Mutating an antibody Fv against an ACT domain-containing protein

The target is an ACT domain-containing protein, or possibly one domain of it: MTVQQLSVFIENKAGTLLKVLELLKEAKIQLIASTIADTVEYGIYRIICSEPMRAYNTLKEANISVALSDVFALTLDNQVGRAADAIKIFSDAKIGITYMYSFLLGDKGILIFRTDNPDRAREVIILNNLSFVADKDLSSLI

We start from this Fv, numbered sequentially along each chain: VH: QITLKESGPTLVKPTQTLTLTCTFSGFSVDDVEMGSSWIRQPPGKALEWLALIFWDDKVYNNPSLKSRLTVTKDTSKNQVVLTMTNMDPVDTATYYCARSTIIHGLQYWGQGTLVTVSS VL: DIQMTQSPSSLSTSVGDRVTITCRASQGVSNKLAWYQQKPGKAPKLLIYEATNLQSGVASRFSGSGSGTDFTFTISSLQPEDVATYFCQQYYYTPYTFGQGTKLEIK

Structure prediction before any mutation:
């Protein structure tokens, strides 16, 4: 039910984000999706990519603060309100969503999220017959 | 269930060093993107943020107190430790630890511990 | 340091009334603004994060709006259990800073 995400600690200094992107480009690692959350002093750049472990090692070798984590990935059709329907299911189950973001992969919408209760989230996904992706499925779509 | 509990002395003499420990349950201090903050509240007064330590050990301190503050993590005990030197009666407050995120700010709080500084 | 100014400092109103509390930052803080509820002798509890988002498990009568420097917290219909002190807090610039609080009472 999960895919591997890179979480990169970005200090809000000139060129830090560009350095990360250049390192991944040089390593020929394909970015599938990314998002950033930031404040004045720092940000967290989140990346879904073709080779998460190799990306992690590349960035770590360059002294970039980076970690891998497992995040949930739901498949959404293109109908209006599908993301809201999914969020309501988790909200009704009193499961906190730490963050979420979405992207298109092929003709499918992918909703990425992290939760404060992963075991309960797995149960909710199964009980509500929600469609999901794992790393294996993600690789076959790119 | 995420819980946090502060522990340490409740009475400290002026000039002494205060050491407080925050113990986490249901959450690892090394969970990716997560941070731990220390906050204090003098009786009847506003909250004051003291420090933040991230999962990767980066630390941000309140500049007004930075020479007095040290924040460390002990992953093996799932704890965060605040050390504050040269305590003064004006430092009397309830001290809280909290789980911090870049999205939620101070998402989950401990119960707090009152520290009184007097001779 | 970013100063956070809340208004009013205290408020007394009736069950069922709409409550509005404002918070002004001395500089823009983007959407990195949280609202906390603190009952006597208890730790603060997060209600609203990123100015507008309801924390998991928080009643839907609570809401937030605004961005930049001017933020508003609303209780759509006051309940007896909402008696507390409410704080805004910015987390865009370190040091993170809190408003002085708004004490909410029922007539």
């Amino acid at each position: 039910m999960t895919v591997q995400q890179l979480s990169v600690f970005i200090e809000n200094k000139a060129g830090t984000l560009l350095k990360v992107l250049e390192l991944l480009k040089e390593a020929k690692i394909q970015l599938i999706a990314s998002t950033i959350a930031d404040t004045v002093e720092y940000g967290i750049y989140r990346i879904i990519c073709s080779e998460p472990m190799r990306a992690y090692n590349t960035l770590k070798e360059a002294n970039i603060s980076v970690a891998l984590s497992d995040v949930f990935a739901l498949t959404l059709d293109n109908q209006v309100g599908r993301a809201a329907d999914a969020i309501k299911i988790f909200s009704d189950a009193k499961i906190g969503i730490t963050y979420m973001y979405s992207f298109l992969l092929g003709d499918k919408g992918i909703l990425i999220f992290r939760t404060d209760n992963p075991d309960r989230a797995r149960e909710v996904i199964i009980l509500n017959n929600l469609s999901f992706v794992a790393d294996k499925d993600l690789s076959s779509l790119i | 269930q995420i819980t946090l509990k502060e522990s340490g002395p409740t009475l400290v003499k002026p000039t002494q060093t205060l050491t407080l420990t925050c113990t986490f349950s249901g959450f690892s201090v090394d969970d990716v993107e997560m941070g731990s903050s220390w906050i204090r509240q003098p009786p009847g007064k506003a909250l004051e943020w003291l420090a933040l330590i991230f999962w990767d050990d980066k630390v941000y301190n309140n500049p007004s107190l930075k020479s007095r503050l040290t924040v460390t993590k002990d992953t093996s005990k799932n704890q965060v430790v605040l050390t504050m030197t040269n305590m003064d009666p004006v430092d009397t407050a309830t001290y809280y630890c909290a789980r911090s995120t870049i999205i939620h700010g101070l998402q989950y709080w401990g119960q707090g511990t009152l520290v009184t500084v007097s001779s | 340091d970013i100063q956070m100014t809340q208004s009013p400092s205290s408020l007394s109103t009736s069950v069922g009334d709409r409550v509005t509390i404002t918070c002004r930052a001395s500089q823009g803080v983007s959407n990195k603004l949280a609202w906390y509820q603190q009952k006597p002798g208890k730790a603060p509890k997060l209600l609203i994060y990123e100015a507008t988002n309801l924390q998991s498990g928080v009643a839907s009568r609570f809401s937030g709006s605004g961005s930049g420097t001017d933020f508003t917290f609303t209780i759509s219909s006051l309940q007896p259990e909402d008696v507390a002190t409410y704080f805004c807090q910015q987390y865009y610039y370190t040091p993170y800073t809190f408003g002085q609080g708004t004490k909410l009472e029922i007539k």

Every structure and binding effect here is computed, not measured.

1. We begin with light-chain K32M, in CDR-L1, where the lysine just grazes target D38 and T39. The mutant ranks about level with the starting design, which remains the current lead. Methionine brushes only target D38, while heavy-chain I103 gains packing against target Y99. Despite the nearby aspartate, the lysine's charge seems to contribute little.

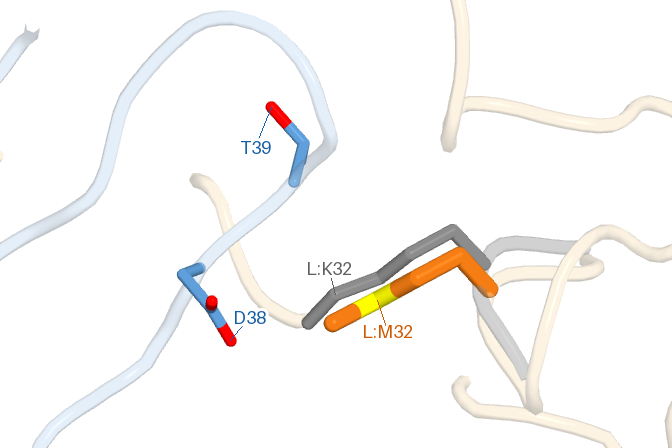
Light-chain K32M, with the old side chain in gray, the new one in orange, and target D38 and T39 in blue. The close-ups each come from a single predicted structure, whose polar contacts are dashed; the text counts only contacts that most of the models share.

2. Heavy-chain L52W enlarges a CDR-H2 residue in glancing contact with target Y42. The ranking hardly moves, so we keep leucine. Tryptophan also only skims Y42. Light-chain Y93 picks up contact with target E41, but light-chain Y96 loses its hydrogen bond to target Y42, and these shifts may offset each other.

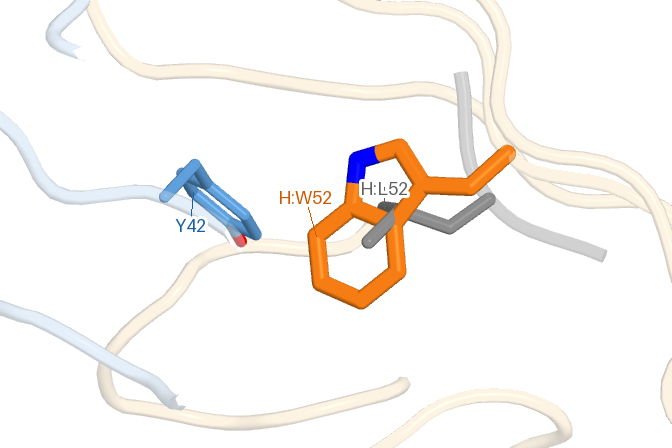
Heavy-chain L52W beside target Y42.

3. In CDR-H3, heavy-chain L106F replaces a leucine that has no consistent contact with the target. The result is neutral in silico, and the current lead stands. Phenylalanine does not engage the target either. The hydrogen bond from light-chain Y96 to target Y42 disappears again, suggesting that it is not decisive alone.

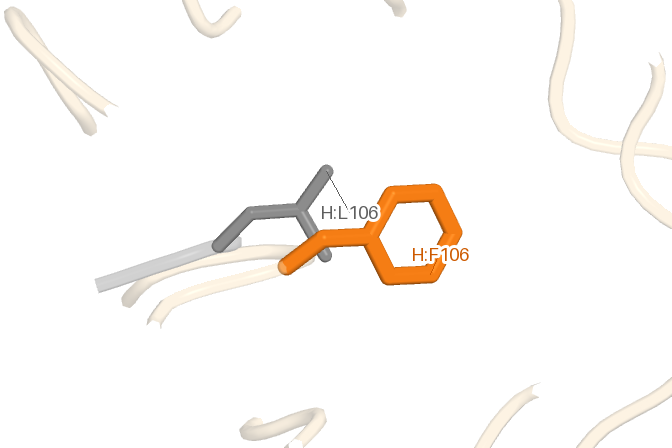
Heavy-chain L106F, with no target residue near enough to be drawn.

4. Now consider heavy-chain E33W, in CDR-H1. The glutamate forms a salt bridge with target R46, hydrogen-bonds to target Q5, S7 and Y99, and rests against target I44. The predicted loss is large, and glutamate stays. The mutant cannot be placed reliably on the target, so we have no new contacts to read. A bulky, uncharged indole probably cannot satisfy the polar groups that surround the carboxylate.

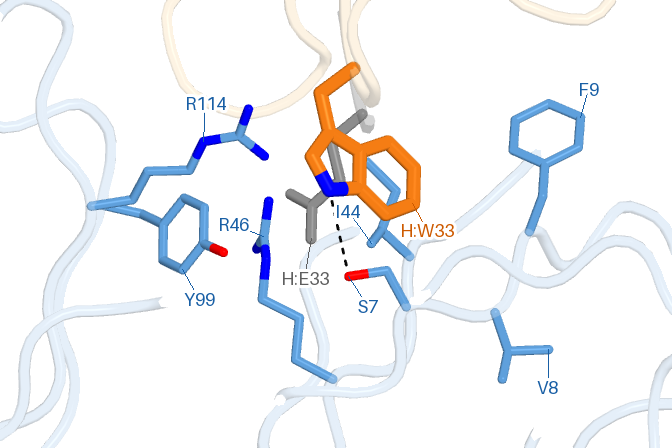
Heavy-chain E33W among target residues including S7, I44, R46 and Y99.

5. Heavy-chain E33F puts a smaller aromatic ring into that same network around target R46. This mutant also ranks far lower and is set aside. Again, no dependable binding arrangement emerges. Both rings add bulk while removing the charge and the hydrogen-bond acceptors, so lost polar pairing is a likely cause, though we cannot separate it from crowding.

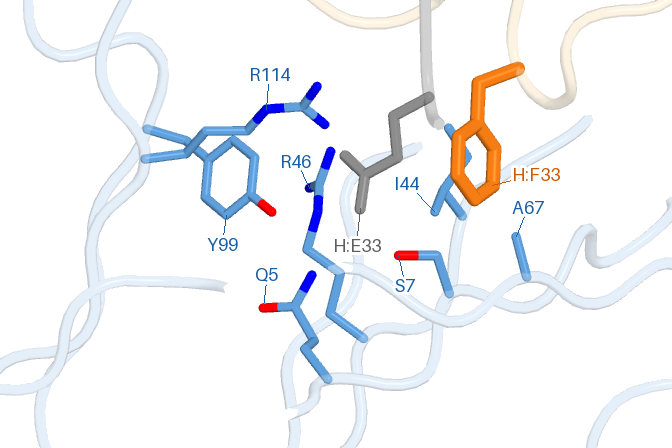
Heavy-chain E33F with nearby target residues, including Q5, S7, R46 and Y99.

6. Heavy-chain I102Y changes a CDR-H3 isoleucine nestled against target A37, D38, T39, Y42 and G43. The mutant underperforms badly in silico, so isoleucine remains. The modelled complex is too uncertain to show what tyrosine touches. Plausibly, this site fits a compact aliphatic side chain and has no room for a long, rigid ring with a polar tip.

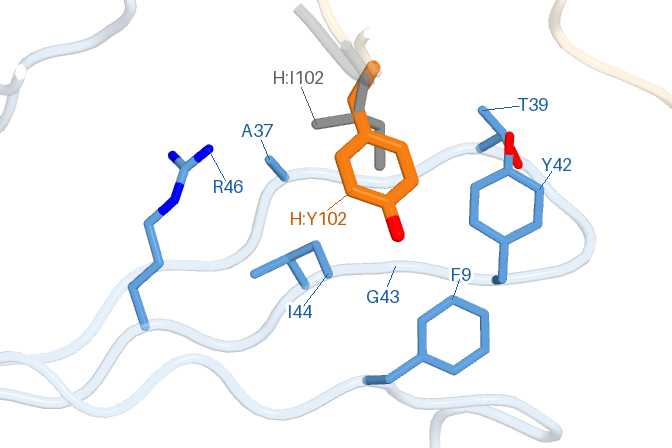
Heavy-chain I102Y among target residues including A37, T39, Y42 and G43.

7. Further along CDR-H3, heavy-chain Y108R replaces a tyrosine that hydrogen-bonds to target D116. We see essentially no predicted change, and the current lead holds. Arginine could in principle pair with the aspartate, but it settles on no target partner. The original hydrogen bond appears dispensable.

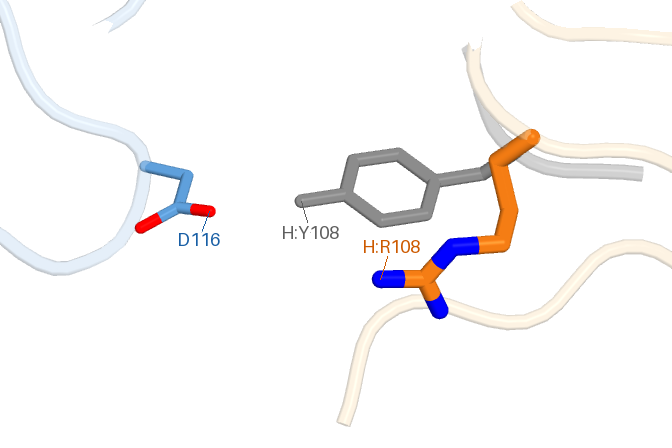
Heavy-chain Y108R and target D116.

8. Back in CDR-H2, heavy-chain F54W alters a ring that lies against target F9 and Y42. The mutant ranks higher and becomes the current lead. Tryptophan keeps both aromatic partners, and heavy-chain D56 now also meets target F9. The broader ring probably covers this hydrophobic patch more completely.

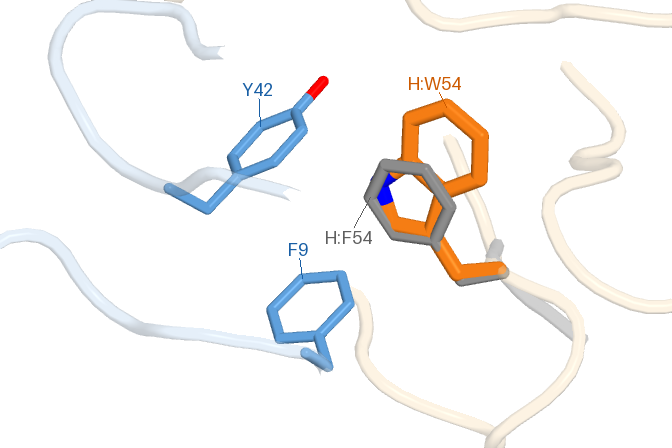
Heavy-chain F54W beside target F9 and Y42.

9. With heavy-chain W54 in place, we turn to heavy-chain H104R, in CDR-H3, where histidine leans on target T98. A large predicted loss follows, and histidine is retained. Arginine gives up that packing and hydrogen-bonds to the backbone of target I97. A long, flexible, charged side chain may be a poor substitute for a compact ring here, even with the new bond.

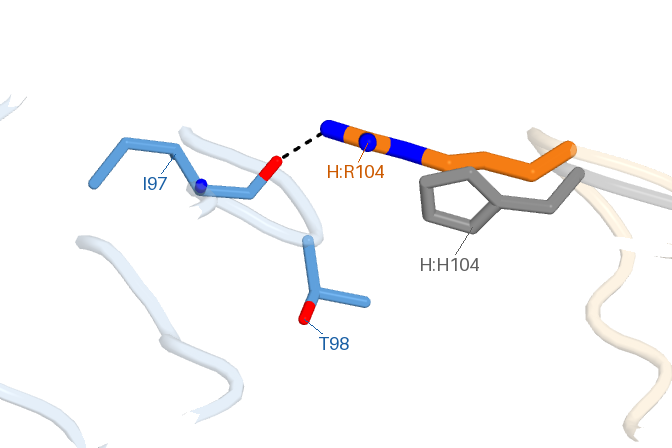
Heavy-chain H104R with target I97 and T98.

10. Heavy-chain W55F shrinks a CDR-H2 aromatic that spans target F9 and I44. It ranks lower than the current lead and is not kept. Phenylalanine holds F9 but loses I44. Elsewhere, heavy-chain M34 and Y60 gain packing against target T98 and E41, respectively, while heavy-chain I102 loses target T39. As at the neighboring position, the larger ring seems to cover this surface better.

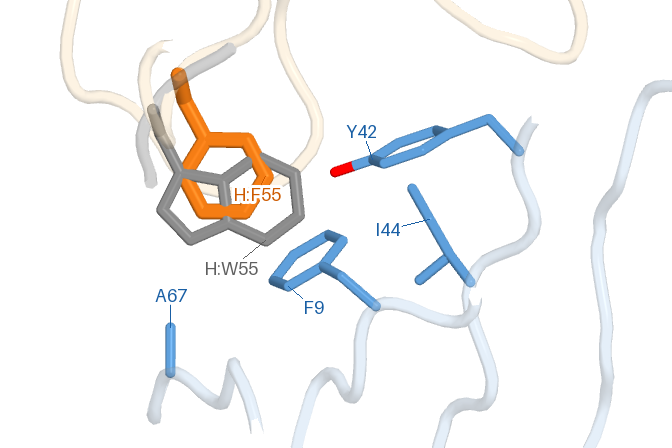
Heavy-chain W55F with target F9, Y42, I44 and A67.

11. In CDR-L3, light-chain Y93K replaces a tyrosine resting against target V40. This mutant outperforms the current lead in silico and takes its place, carrying heavy-chain F54W along. Lysine still packs against V40, so the contacts do not explain the gain. A positive charge may suit the neighborhood of target E41, but no salt bridge appears.

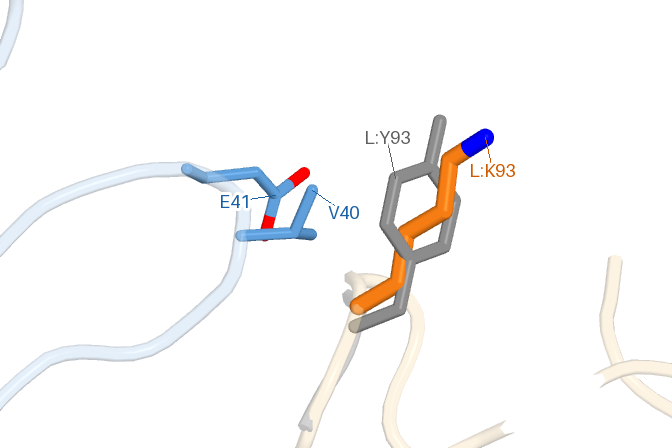
Light-chain Y93K near target V40 and E41.

12. Heavy-chain H104R returns, now alongside light-chain K93, and again replaces the histidine that touches target T98. It ranks lower, though less steeply than before, and is dropped. Arginine once more bonds to the backbone of target I97. Target D116 also loses its packing with heavy-chain I2 and a salt bridge with heavy-chain R99. Losses in both backgrounds strengthen the inference that histidine fits this site better.

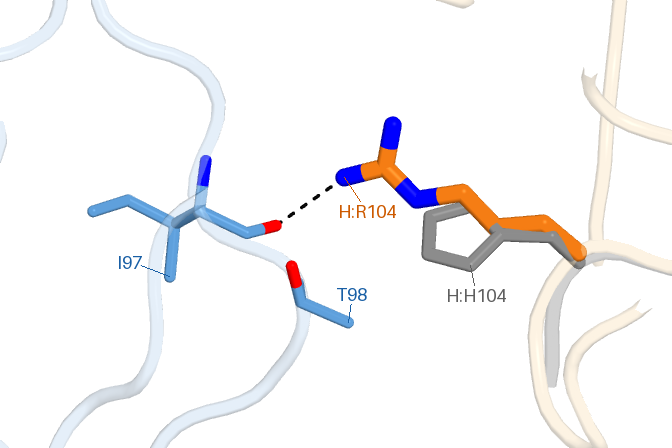
Heavy-chain H104R, again shown with target I97 and T98.

13. Next door in CDR-H3, heavy-chain I103N replaces an isoleucine that only brushes target T98 and Y99. The outcome is a predicted gain, and the mutation joins the current lead. Asparagine hydrogen-bonds to target R46 and packs against target T98. New hydrogen bonds also link heavy-chain Q107 to target D116 and light-chain Y49 to the backbone of target I97, while heavy-chain Y60 gains packing with target E41. In exchange, heavy-chain I2 leaves target D116, and heavy-chain E33 loses packing with target R46 and Y99 but keeps its salt bridge. A small amide likely suits these polar surroundings, although the wider rearrangement may also contribute.

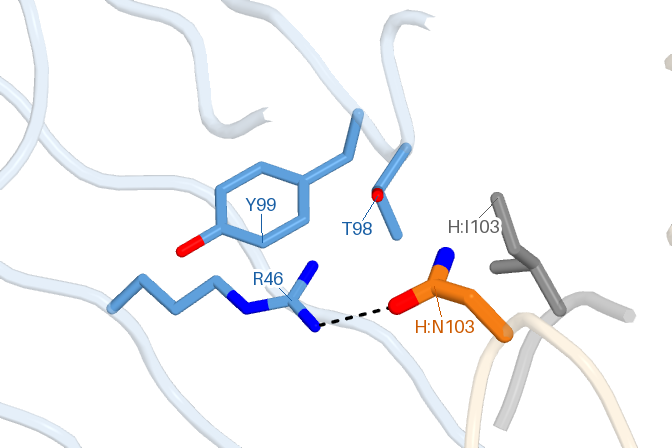
Heavy-chain I103N with target R46, T98 and Y99.

14. Heavy-chain Y60K changes a CDR-H2 tyrosine that now lies against target F9, E41 and Y42 and hydrogen-bonds to target E11. The mutant ranks far lower, leaving the current lead unchanged. Lysine merely grazes E41, and light-chain Y96 loses its hydrogen bond to target Y42. Hydrogen bonds appear from heavy-chain Y108 to target D116 and from light-chain S56 to the backbone of target K94 and G96, but they apparently do not compensate. Even beside target glutamates, the ring and its hydroxyl seem more useful than a positive charge.

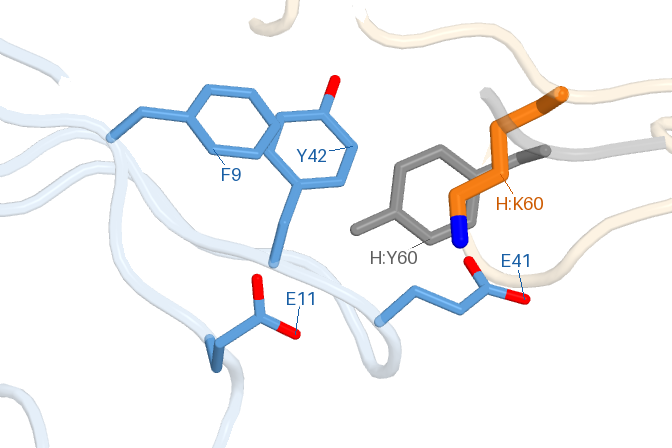
Heavy-chain Y60K with target F9, E11, E41 and Y42.

The best design overall combines heavy-chain F54W and I103N with light-chain Y93K. It ranks far higher than the start, and its interface is predicted with confidence.

Here is its sequence: VH: QITLKESGPTLVKPTQTLTLTCTFSGFSVDDVEMGSSWIRQPPGKALEWLALIWWDDKVYNNPSLKSRLTVTKDTSKNQVVLTMTNMDPVDTATYYCARSTINHGLQYWGQGTLVTVSS VL: DIQMTQSPSSLSTSVGDRVTITCRASQGVSNKLAWYQQKPGKAPKLLIYEATNLQSGVASRFSGSGSGTDFTFTISSLQPEDVATYFCQQYYKTPYTFGQGTKLEIK

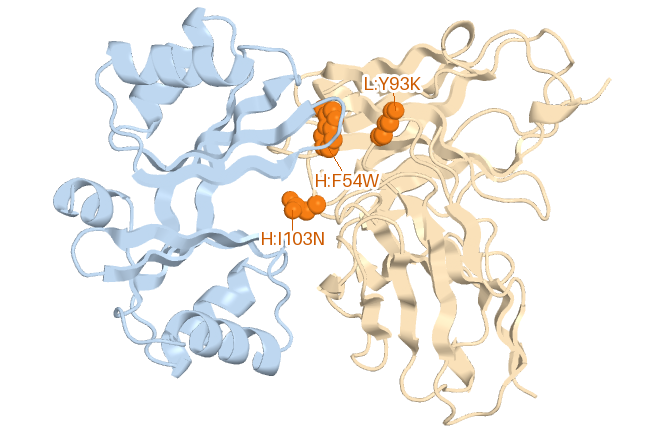
The final complex, with the target in pale blue, the binder in pale orange, and the side chains changed by heavy-chain F54W and I103N and light-chain Y93K as orange spheres.

So what does this target want from a binder? Over target F9, Y42 and I44, the predictions favor broad aromatic side chains: tryptophans at heavy-chain 54 and 55, and tyrosine at heavy-chain 60. Around target R46, they favor polar partners, with glutamate at heavy-chain 33 and asparagine at heavy-chain 103. They also favor a compact isoleucine at heavy-chain 102, against the target stretch from A37 to I44, and histidine at heavy-chain 104, against target T98. Light-chain Y92 and T94, which go untested here, hold the target loop at V40 and E41, and lysine is preferred to tyrosine between them.

The predictions argue against aromatics at heavy-chain 33, tyrosine at 102, phenylalanine at 55, lysine at 60 and arginine at 104, and they show no benefit from extra bulk at heavy-chain 52 or 106. On this target, they favor preserving the salt bridge and the close packing, widening the aromatic cover, and supplying a polar side chain where a partner is within reach.